Q: The target is a putative pre-16S rRNA nuclease from the Cyanobacteriota/Melainabacteria group, with this sequence: MTHAIPRALGLDIGTKTIGLAISDALGWTARPLSTIRRKSWVEDLAALVQIQQTHGIAQLVVGLPLGREGEMTEQARYSQRAAERIQQELGLPVAYVDESLSSAEADVYMQQVGVRRKKRKQNIDQQAAALILQDYLDEQQRLQRARQAAAGPRQHQEQD

The starting minibinder is: SVIDFIKELIRRFVNPSEINLELTKGNLRIIPLSSKLILIENKKGEALATYSKRPKGKRDRFILYSQDPEEREEILEIFKEIKKKR

Predicted complex (target, then binder):
Amino acid sequence: MTHAIPRALGLDIGTKTIGLAISDALGWTARPLSTIRRKSWVEDLAALVQIQQTHGIAQLVVGLPLGREGEMTEQARYSQRAAERIQQELGLPVAYVDESLSSAEADVYMQQVGVRRKKRKQNIDQQAAALILQDYLDEQQRLQRARQAAAGPRQHQEQD
Amino acid sequence: SVIDFIKELIRRFVNPSEINLELTKGNLRIIPLSSKLILIENKKGEALATYSKRPKGKRDRFILYSQDPEEREEILEIFKEIKKKR
């Protein structure tokens, strides 16, 4: 059974921008890719289709900005609706990742390396998308390892 | 009740001898795969969500694979209750 993690595109969907990140071919590492400055759905989707085709994307991973107690916020509902529209156009499955801290984490990192405030704002979406996508990739590897351990009916009895 | 269900799920999540023992709630099969990972599947064995305990006091992580918005909200209610009880 082959369990390659599909080439994945991470999305941090805002009203004015969409931050993008991409997985490596083996599905181990996420990196920032670009930021779409939103114009219209027609133009935004065309850009995403081009990215899908250029990189062979087979999975979408979308940040879901839940509240502190895990509740669905209006921002999270917006992200879901936008993701469903993108999914409709690209025909790919979507995984939703709790992103409650990802933009803050990205901003703190860029402050520490001295990125100016305006430039940090422009790059924070890509960095947030990369954190979102990395969490997804890490989880797939944990899940794969846990399922392999559970699937063995003959557990190794190393104490014996 | 939902609270009794969540208490039982948490008990299995922290008890090594009960890891991989599933609980059922409606169409959801809820499987503690390790002390740090819960998997939710539908009856066909397709993944609907994972819940991961994170180290260093960081917020636990939810990932939803379900393509049905109502199903995702049901799962989020389960995860919210797990988070409260931890």

A: All structures and binding changes here are computed predictions, not laboratory measurements.

Q: True or false: in the first trial, L39Y/R59K/L64Y boosts predicted affinity.

A: False; predicted affinity falls sharply from the starting design, our reference. Binder Tyr39 rests on target Leu143 as leucine did, and Tyr64 keeps the backbone hydrogen bond to target Tyr96. Loop residue 59 only grazes the target as either arginine or lysine. These contacts do not explain the drop.

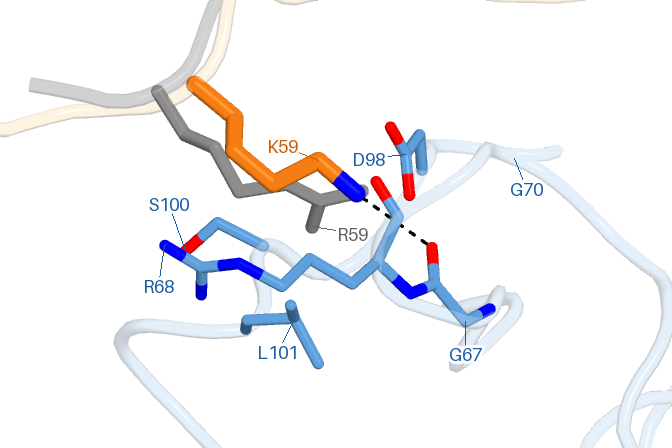
R59K near target Gly67, Arg68 and Asp98, with the old side chain gray, the new one orange and target residues blue. Only one of the repeated predictions is pictured each time, with dashes for its possible hydrogen bonds; some don't hold up in repeat predictions, and the text doesn't count them.

Q: Would swapping the reference for R54Y/D60I/I63K/K80A improve our hit?

A: No, it is a predicted setback. Binder strand residue Ile63 packs against target Val97, Tyr136 and Glu139. Lysine keeps that packing and adds salt bridges to target Asp135 and Glu139, but sits near the like-charged Arg142. Although binder Tyr54 gains a hydrogen bond to target Asp135, Ser52 loses its hydrogen bonds and Ala80 hardly reaches target Glu69. A charge may suit the partly hydrophobic site at 63 poorly.

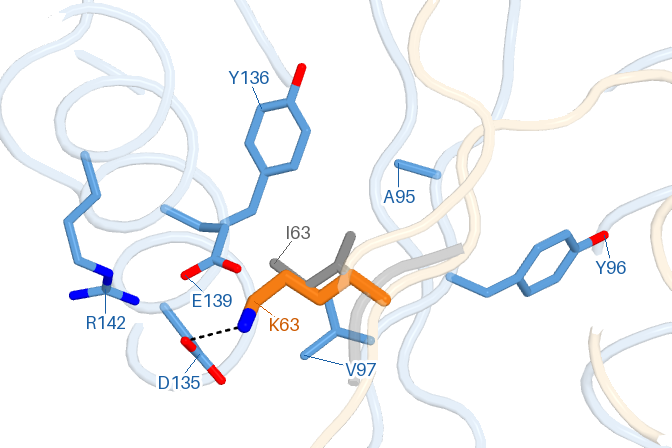
I63K among target Val97, Asp135, Tyr136, Glu139 and Arg142.

Q: I only have budget for variants expected to bind better. Does L39Y/S52A/F62Y qualify?

A: It doesn't; predicted binding drops steeply, and the binder has no reliable placement. In the reference, its strand residues Leu39, Ser52 and Phe62 respectively pack against target Leu143, hydrogen-bond to Glu139 and Arg142, and cover Leu66 and Asp98. L39Y has now featured in two large losses, so a ring may be too bulky there.

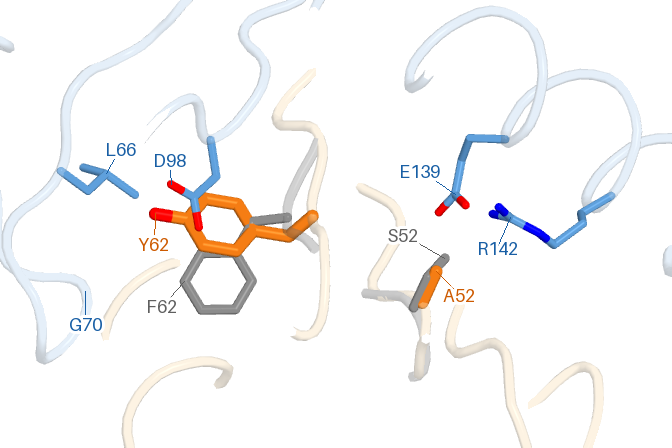
F62Y and S52A, laid onto the reference pose, near target Leu66, Asp98, Glu139 and Arg142.

Q: Is predicted binding diminished in E41K/S52A/F62Y/K80L?

A: Yes, diminished. Binder Lys41 gives up glutamate's salt bridge to target Arg147, and Ala52 lacks the hydroxyl that bonded to target Glu139 and Arg142. Binder Tyr62 keeps phenylalanine's contacts, while Leu80 shifts from target Glu69 to Gly70 and Glu71. S52A and F62Y recur here with a milder loss, adding to the suspicion of L39Y.

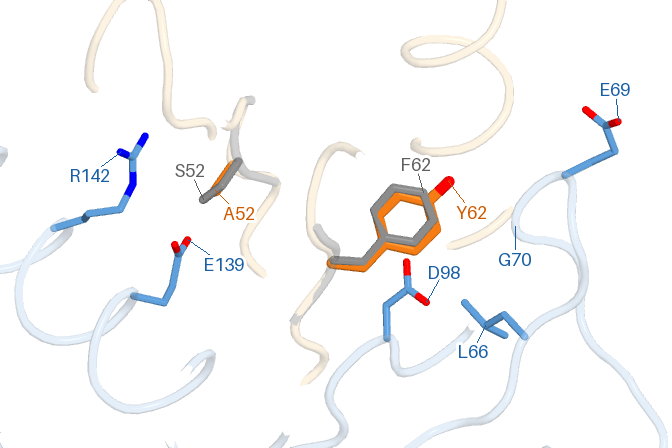
F62Y and S52A beside target Leu66, Gly70, Asp98, Glu139 and Arg142.

Q: Is binding preserved in L37I/Y51F/I63T/E73K?

A: No, it is predicted to weaken. Binder Thr63 only brushes the target's Val97, Tyr136 and Glu139, where isoleucine packed, so a small polar side chain probably underfills the site. Binder residue 37 moves from target Leu143 to Arg142, Phe51 loses a faint contact, and Lys73 forfeits the salt bridge to target Arg77.

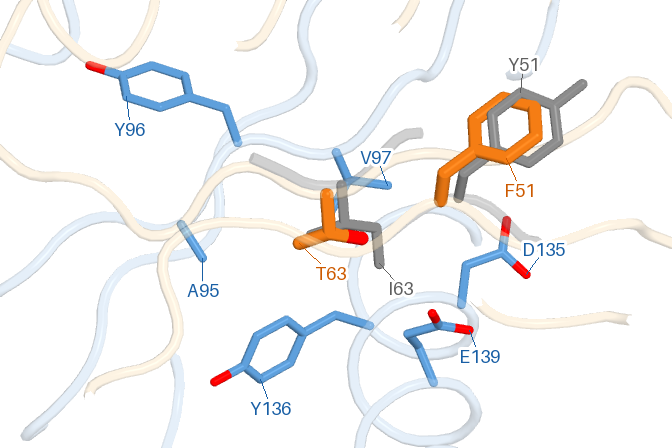
I63T and Y51F near target Val97, Tyr136 and Glu139.

Q: True or false: N20M/I63H/R72N/K83Q raises predicted affinity.

A: False; it goes down. Binder His63 hydrogen-bonds to target Asp135 but stops packing against Tyr136. On the binder's second helix, Arg72 reaches target Gln80, Glu84 and Tyr96, whereas the short, neutral asparagine just skims Tyr96. Binder Gln83 also loses a hydrogen bond to the backbone of target Arg68. Met20's new packing against target Ala150 apparently cannot compensate.

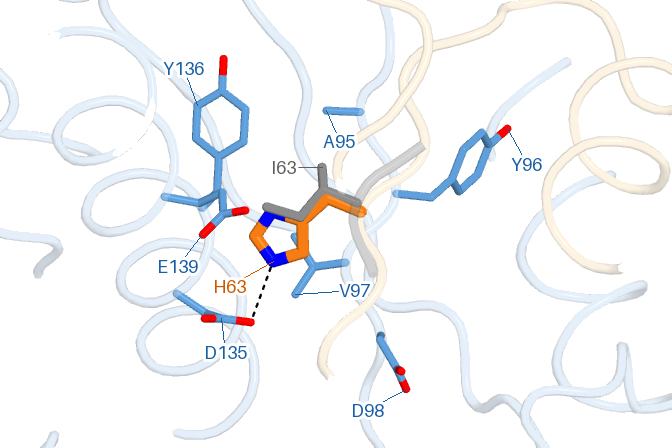
I63H beside target Val97, Asp135, Tyr136 and Glu139.

Q: Would E41D/R61Y/F62W/L64D be an improvement on the reference?

A: No, it is a major predicted setback, with no dependable docking. Binder residues 61, 62 and 64 lie on the strand that pairs with the target's Tyr96 and Asp98. Tyrosine cannot reproduce binder Arg61's salt bridge to target Asp135, and aspartate at 64 is a poor strand former. Either could matter, as could the shorter acid at 41 or the larger ring at 62.

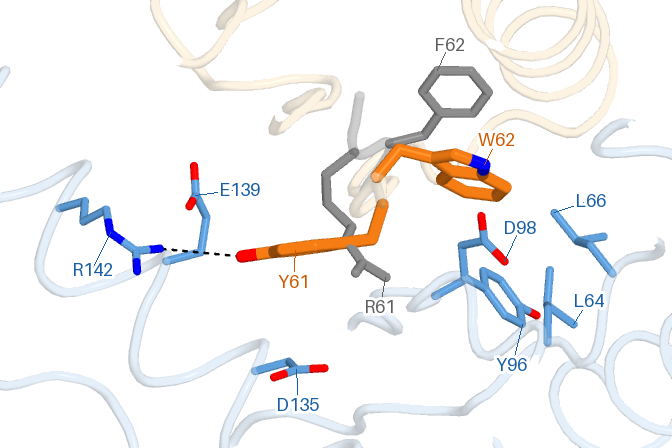
F62W and R61Y with target Leu66, Asp98 and Asp135.

Q: Does R59Q/L64F/P69I earn a place in my budget?

A: It doesn't; predicted binding declines. Binder Gln59 gains a hydrogen bond to target Ser100, and Phe64 adds packing against target Leu64 and Tyr96 while keeping its backbone bond. Binder residue 69 remains marginal. The contacts leave this loss unexplained.

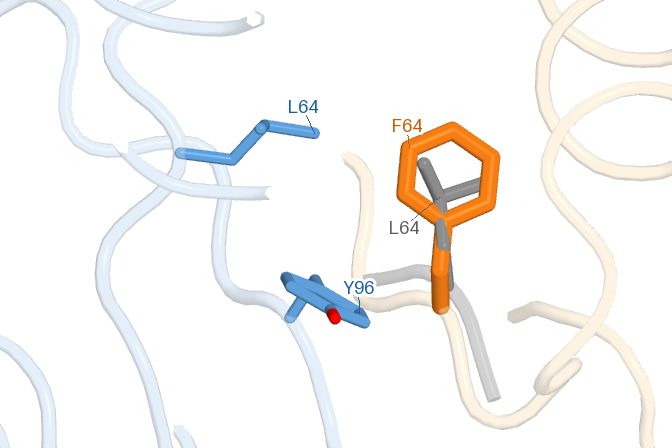
L64F beside target Leu64 and Tyr96.

Q: Does L33K/G45W/Y65I/Q67L diminish binding?

A: Yes, predicted binding is greatly diminished, and the complex becomes uncertain. In the reference, binder loop residue Tyr65 hydrogen-bonds to target Gln140, and Gln67 to target Gln87 and the Val94 backbone. Hydrocarbon side chains cannot make those bonds. The variant also puts a charge where binder Leu33 meets target Ala146, and bulk at Gly45 near target Arg147, so there are several plausible causes.

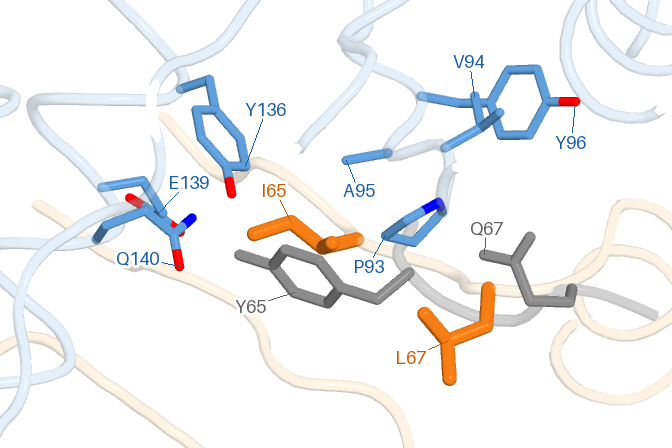
Y65I and Q67L, laid onto the reference pose, near target Val94, Ala95 and Gln140.

Q: Does L33F/L64W/R72V preserve binding?

A: No, the prediction is much weaker, again without a trustworthy arrangement. Valine cannot supply binder Arg72's salt bridge to target Glu84 or its hydrogen bond to Gln80. The new rings at binder positions 33 and 64 might also crowd target Ala146 and Tyr96, though that is conjecture.

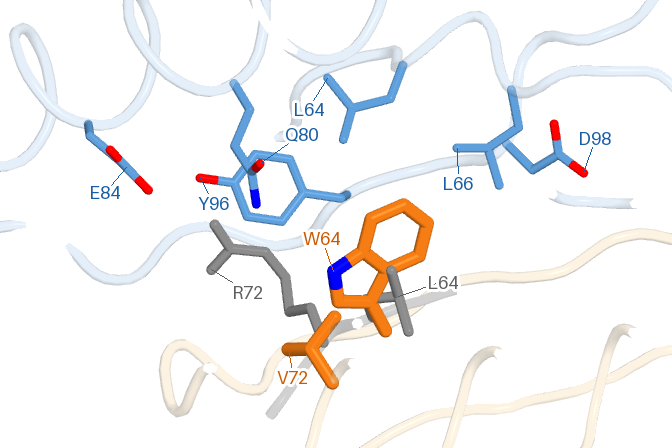
L64W and R72V with target Gln80, Glu84 and Tyr96.

Q: True or false: E41R/Y51E/F62W/K83R increases predicted affinity.

A: False; it stays about level, and the reference stands. Binder Trp62 keeps the backbone bond to target Asp98 and packs against Leu66 and Gly70. Binder Arg41 loses the salt bridge to target Arg147, Glu51 stays peripheral, and Arg83 lets go of the target's Arg68 backbone, which binder Arg59 picks up. The bridge from 41 therefore seems dispensable in this combination.

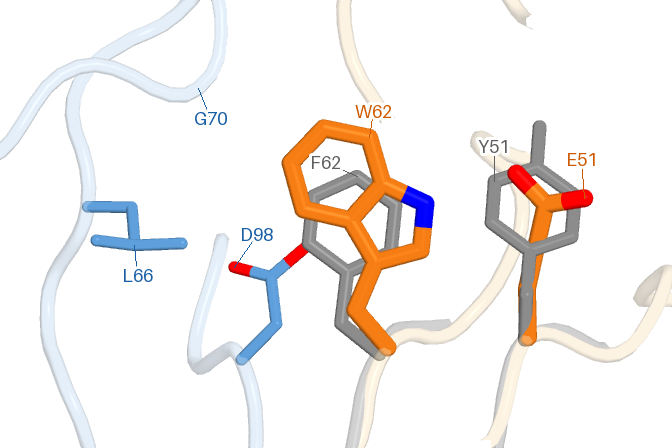
F62W and Y51E, with target Leu66, Gly70 and Asp98.

Q: Would replacing the reference with R12K/S34T/I63F improve our hit?

A: Yes, it is a predicted improvement and becomes the reference. Binder Phe63 keeps isoleucine's packing against target Val97, Tyr136 and Glu139 and extends it to Asp135. Binder Lys12 makes no lasting contact and Thr34 only grazes target Ala146, so the broad nonpolar ring is the likeliest contributor, though it is not tested alone. Binder Gly45 also gains a backbone hydrogen bond to target Arg147.

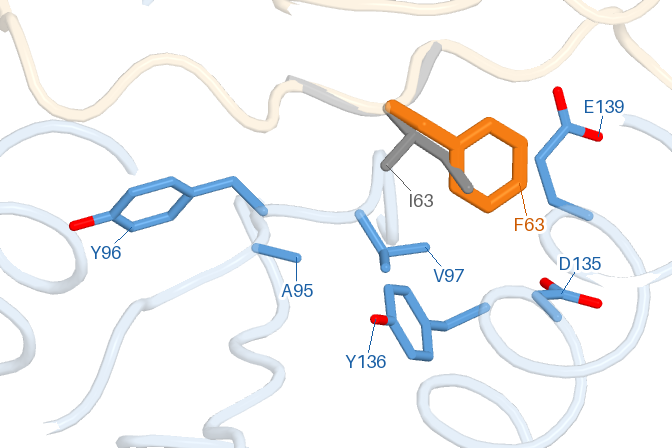
I63F among target Val97, Asp135, Tyr136 and Glu139.

Q: On the same budget, does E41Q/G45P/S52A qualify?

A: It doesn't; predicted binding goes down. Neutral Gln41 on the binder loses the salt bridge to target Arg147, and Pro45 loses glycine's backbone bond to that same arginine. Binder Ala52 again drops the hydrogen bonds to target Glu139 and Arg142. Every variant with S52A so far fares worse, suggesting that the hydroxyl is useful.

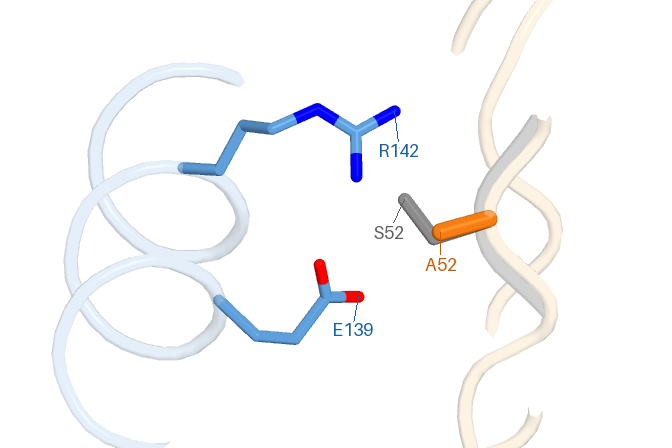
S52A beside target Glu139 and Arg142.

Q: Is binding diminished in K25F/P32I/D60L/F62V?

A: No; it is predicted to strengthen, and this becomes the reference. Binder Val62 gives up the ring's packing against target Leu66 and Gly70, but packs against Asp98 and adds backbone hydrogen bonding to it. Valine favors strands and may improve the pairing, while D60L removes a negative charge near that target aspartate. Binder Phe25 and Ile32 make no steady contact, but Arg54, Leu76 and Phe79 now pack against target Tyr109, Met72 and Gly70, respectively. The credit cannot be assigned to one mutation.

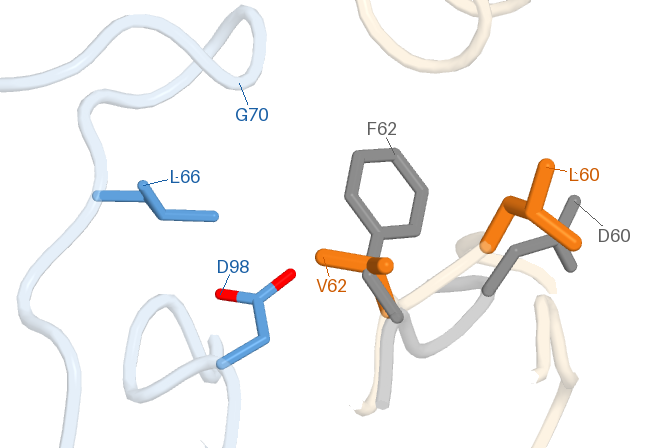
F62V and D60L near target Leu66, Gly70 and Asp98.

Q: Is binding preserved in L39I/F63Y/Y65F/F79A?

A: No, the model shows it reduced. Binder Tyr63 hydrogen-bonds to target Asp135 but loses packing against Tyr136, as histidine did. Binder Phe65 lacks the hydroxyl that bonded to target Gln140, Ile39 keeps target Leu143 but loses Arg147, and Ala79 no longer reaches target Gly70. New salt bridges elsewhere apparently do not offset these losses.

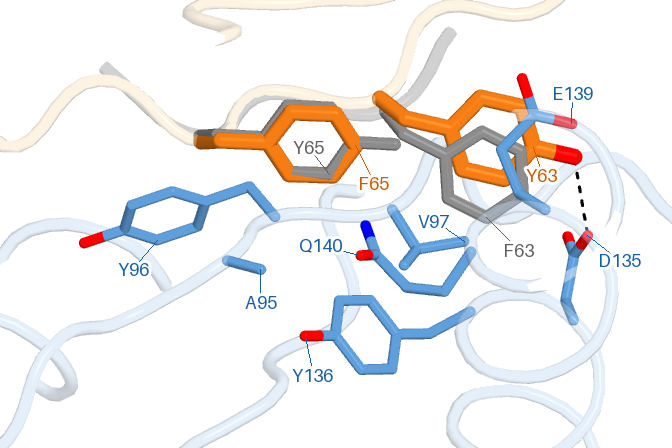
F63Y and Y65F among target Val97, Asp135, Tyr136, Glu139 and Gln140.

Q: True or false: L37M/D68N/P69K boosts predicted affinity.

A: False; it is essentially unchanged, so the reference stays. Binder Met37 keeps leucine's contact with target Leu143 and adds Arg142. Binder residue 68 stays clear of the target, and Lys69 forms a salt bridge with target Glu84, which proline only grazed. The contacts do not reveal why these additions bring no gain.

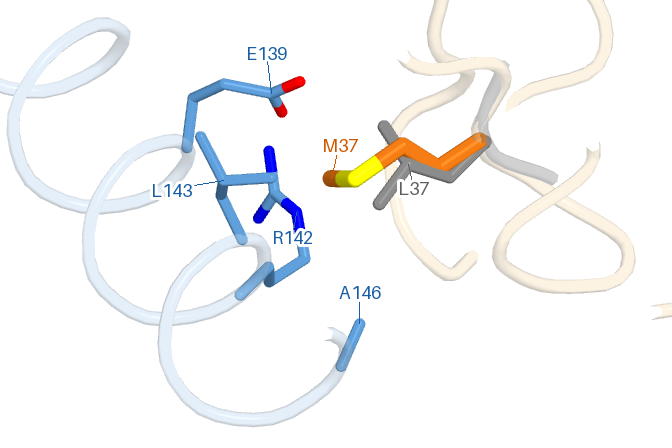
L37M beside target Arg142 and Leu143.

Q: Which design is best overall?

A: The one carrying R12K/S34T/I63F and K25F/P32I/D60L/F62V, which has a confidently modelled interface and better predicted binding than the start: SVIDFIKELIRKFVNPSEINLELTFGNLRIIILTSKLILIENKKGEALATYSKRPKGKRLRVFLYSQDPEEREEILEIFKEIKKKR

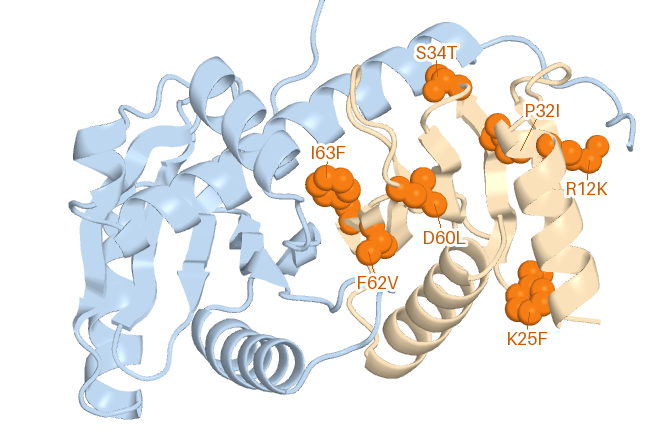
The whole final complex, with the target pale blue, the binder pale orange and side chains that differ from the start as orange spheres.

Q: What does this target want from a binder?

A: The predictions favor a strand at binder positions 61 to 64 that pairs with target Tyr96 and Asp98. The best version has Arg61 bridging to target Asp135, strand-forming valine at 62, leucine at 64, and phenylalanine at 63 against target Val97, Asp135, Tyr136 and Glu139.

Along the target's helix, they favor binder leucines at 33, 37 and 39 against Ala146 and Leu143, hydroxyls at 50 and 52 for Glu139, and Glu41 and Gly45 for Arg147, although the glutamate appears negotiable. Binder Tyr65, Gln67 and Arg72 supply polar partners for target Gln140, Gln87 and Glu84, respectively.

Since mutations come in groups, the warnings are inferences: avoid polar or charged side chains at binder position 63, aromatics or aspartate at 64, tyrosine at 39, alanine at 52 and short neutral residues at 72. Extra contacts alone do not guarantee better predicted binding.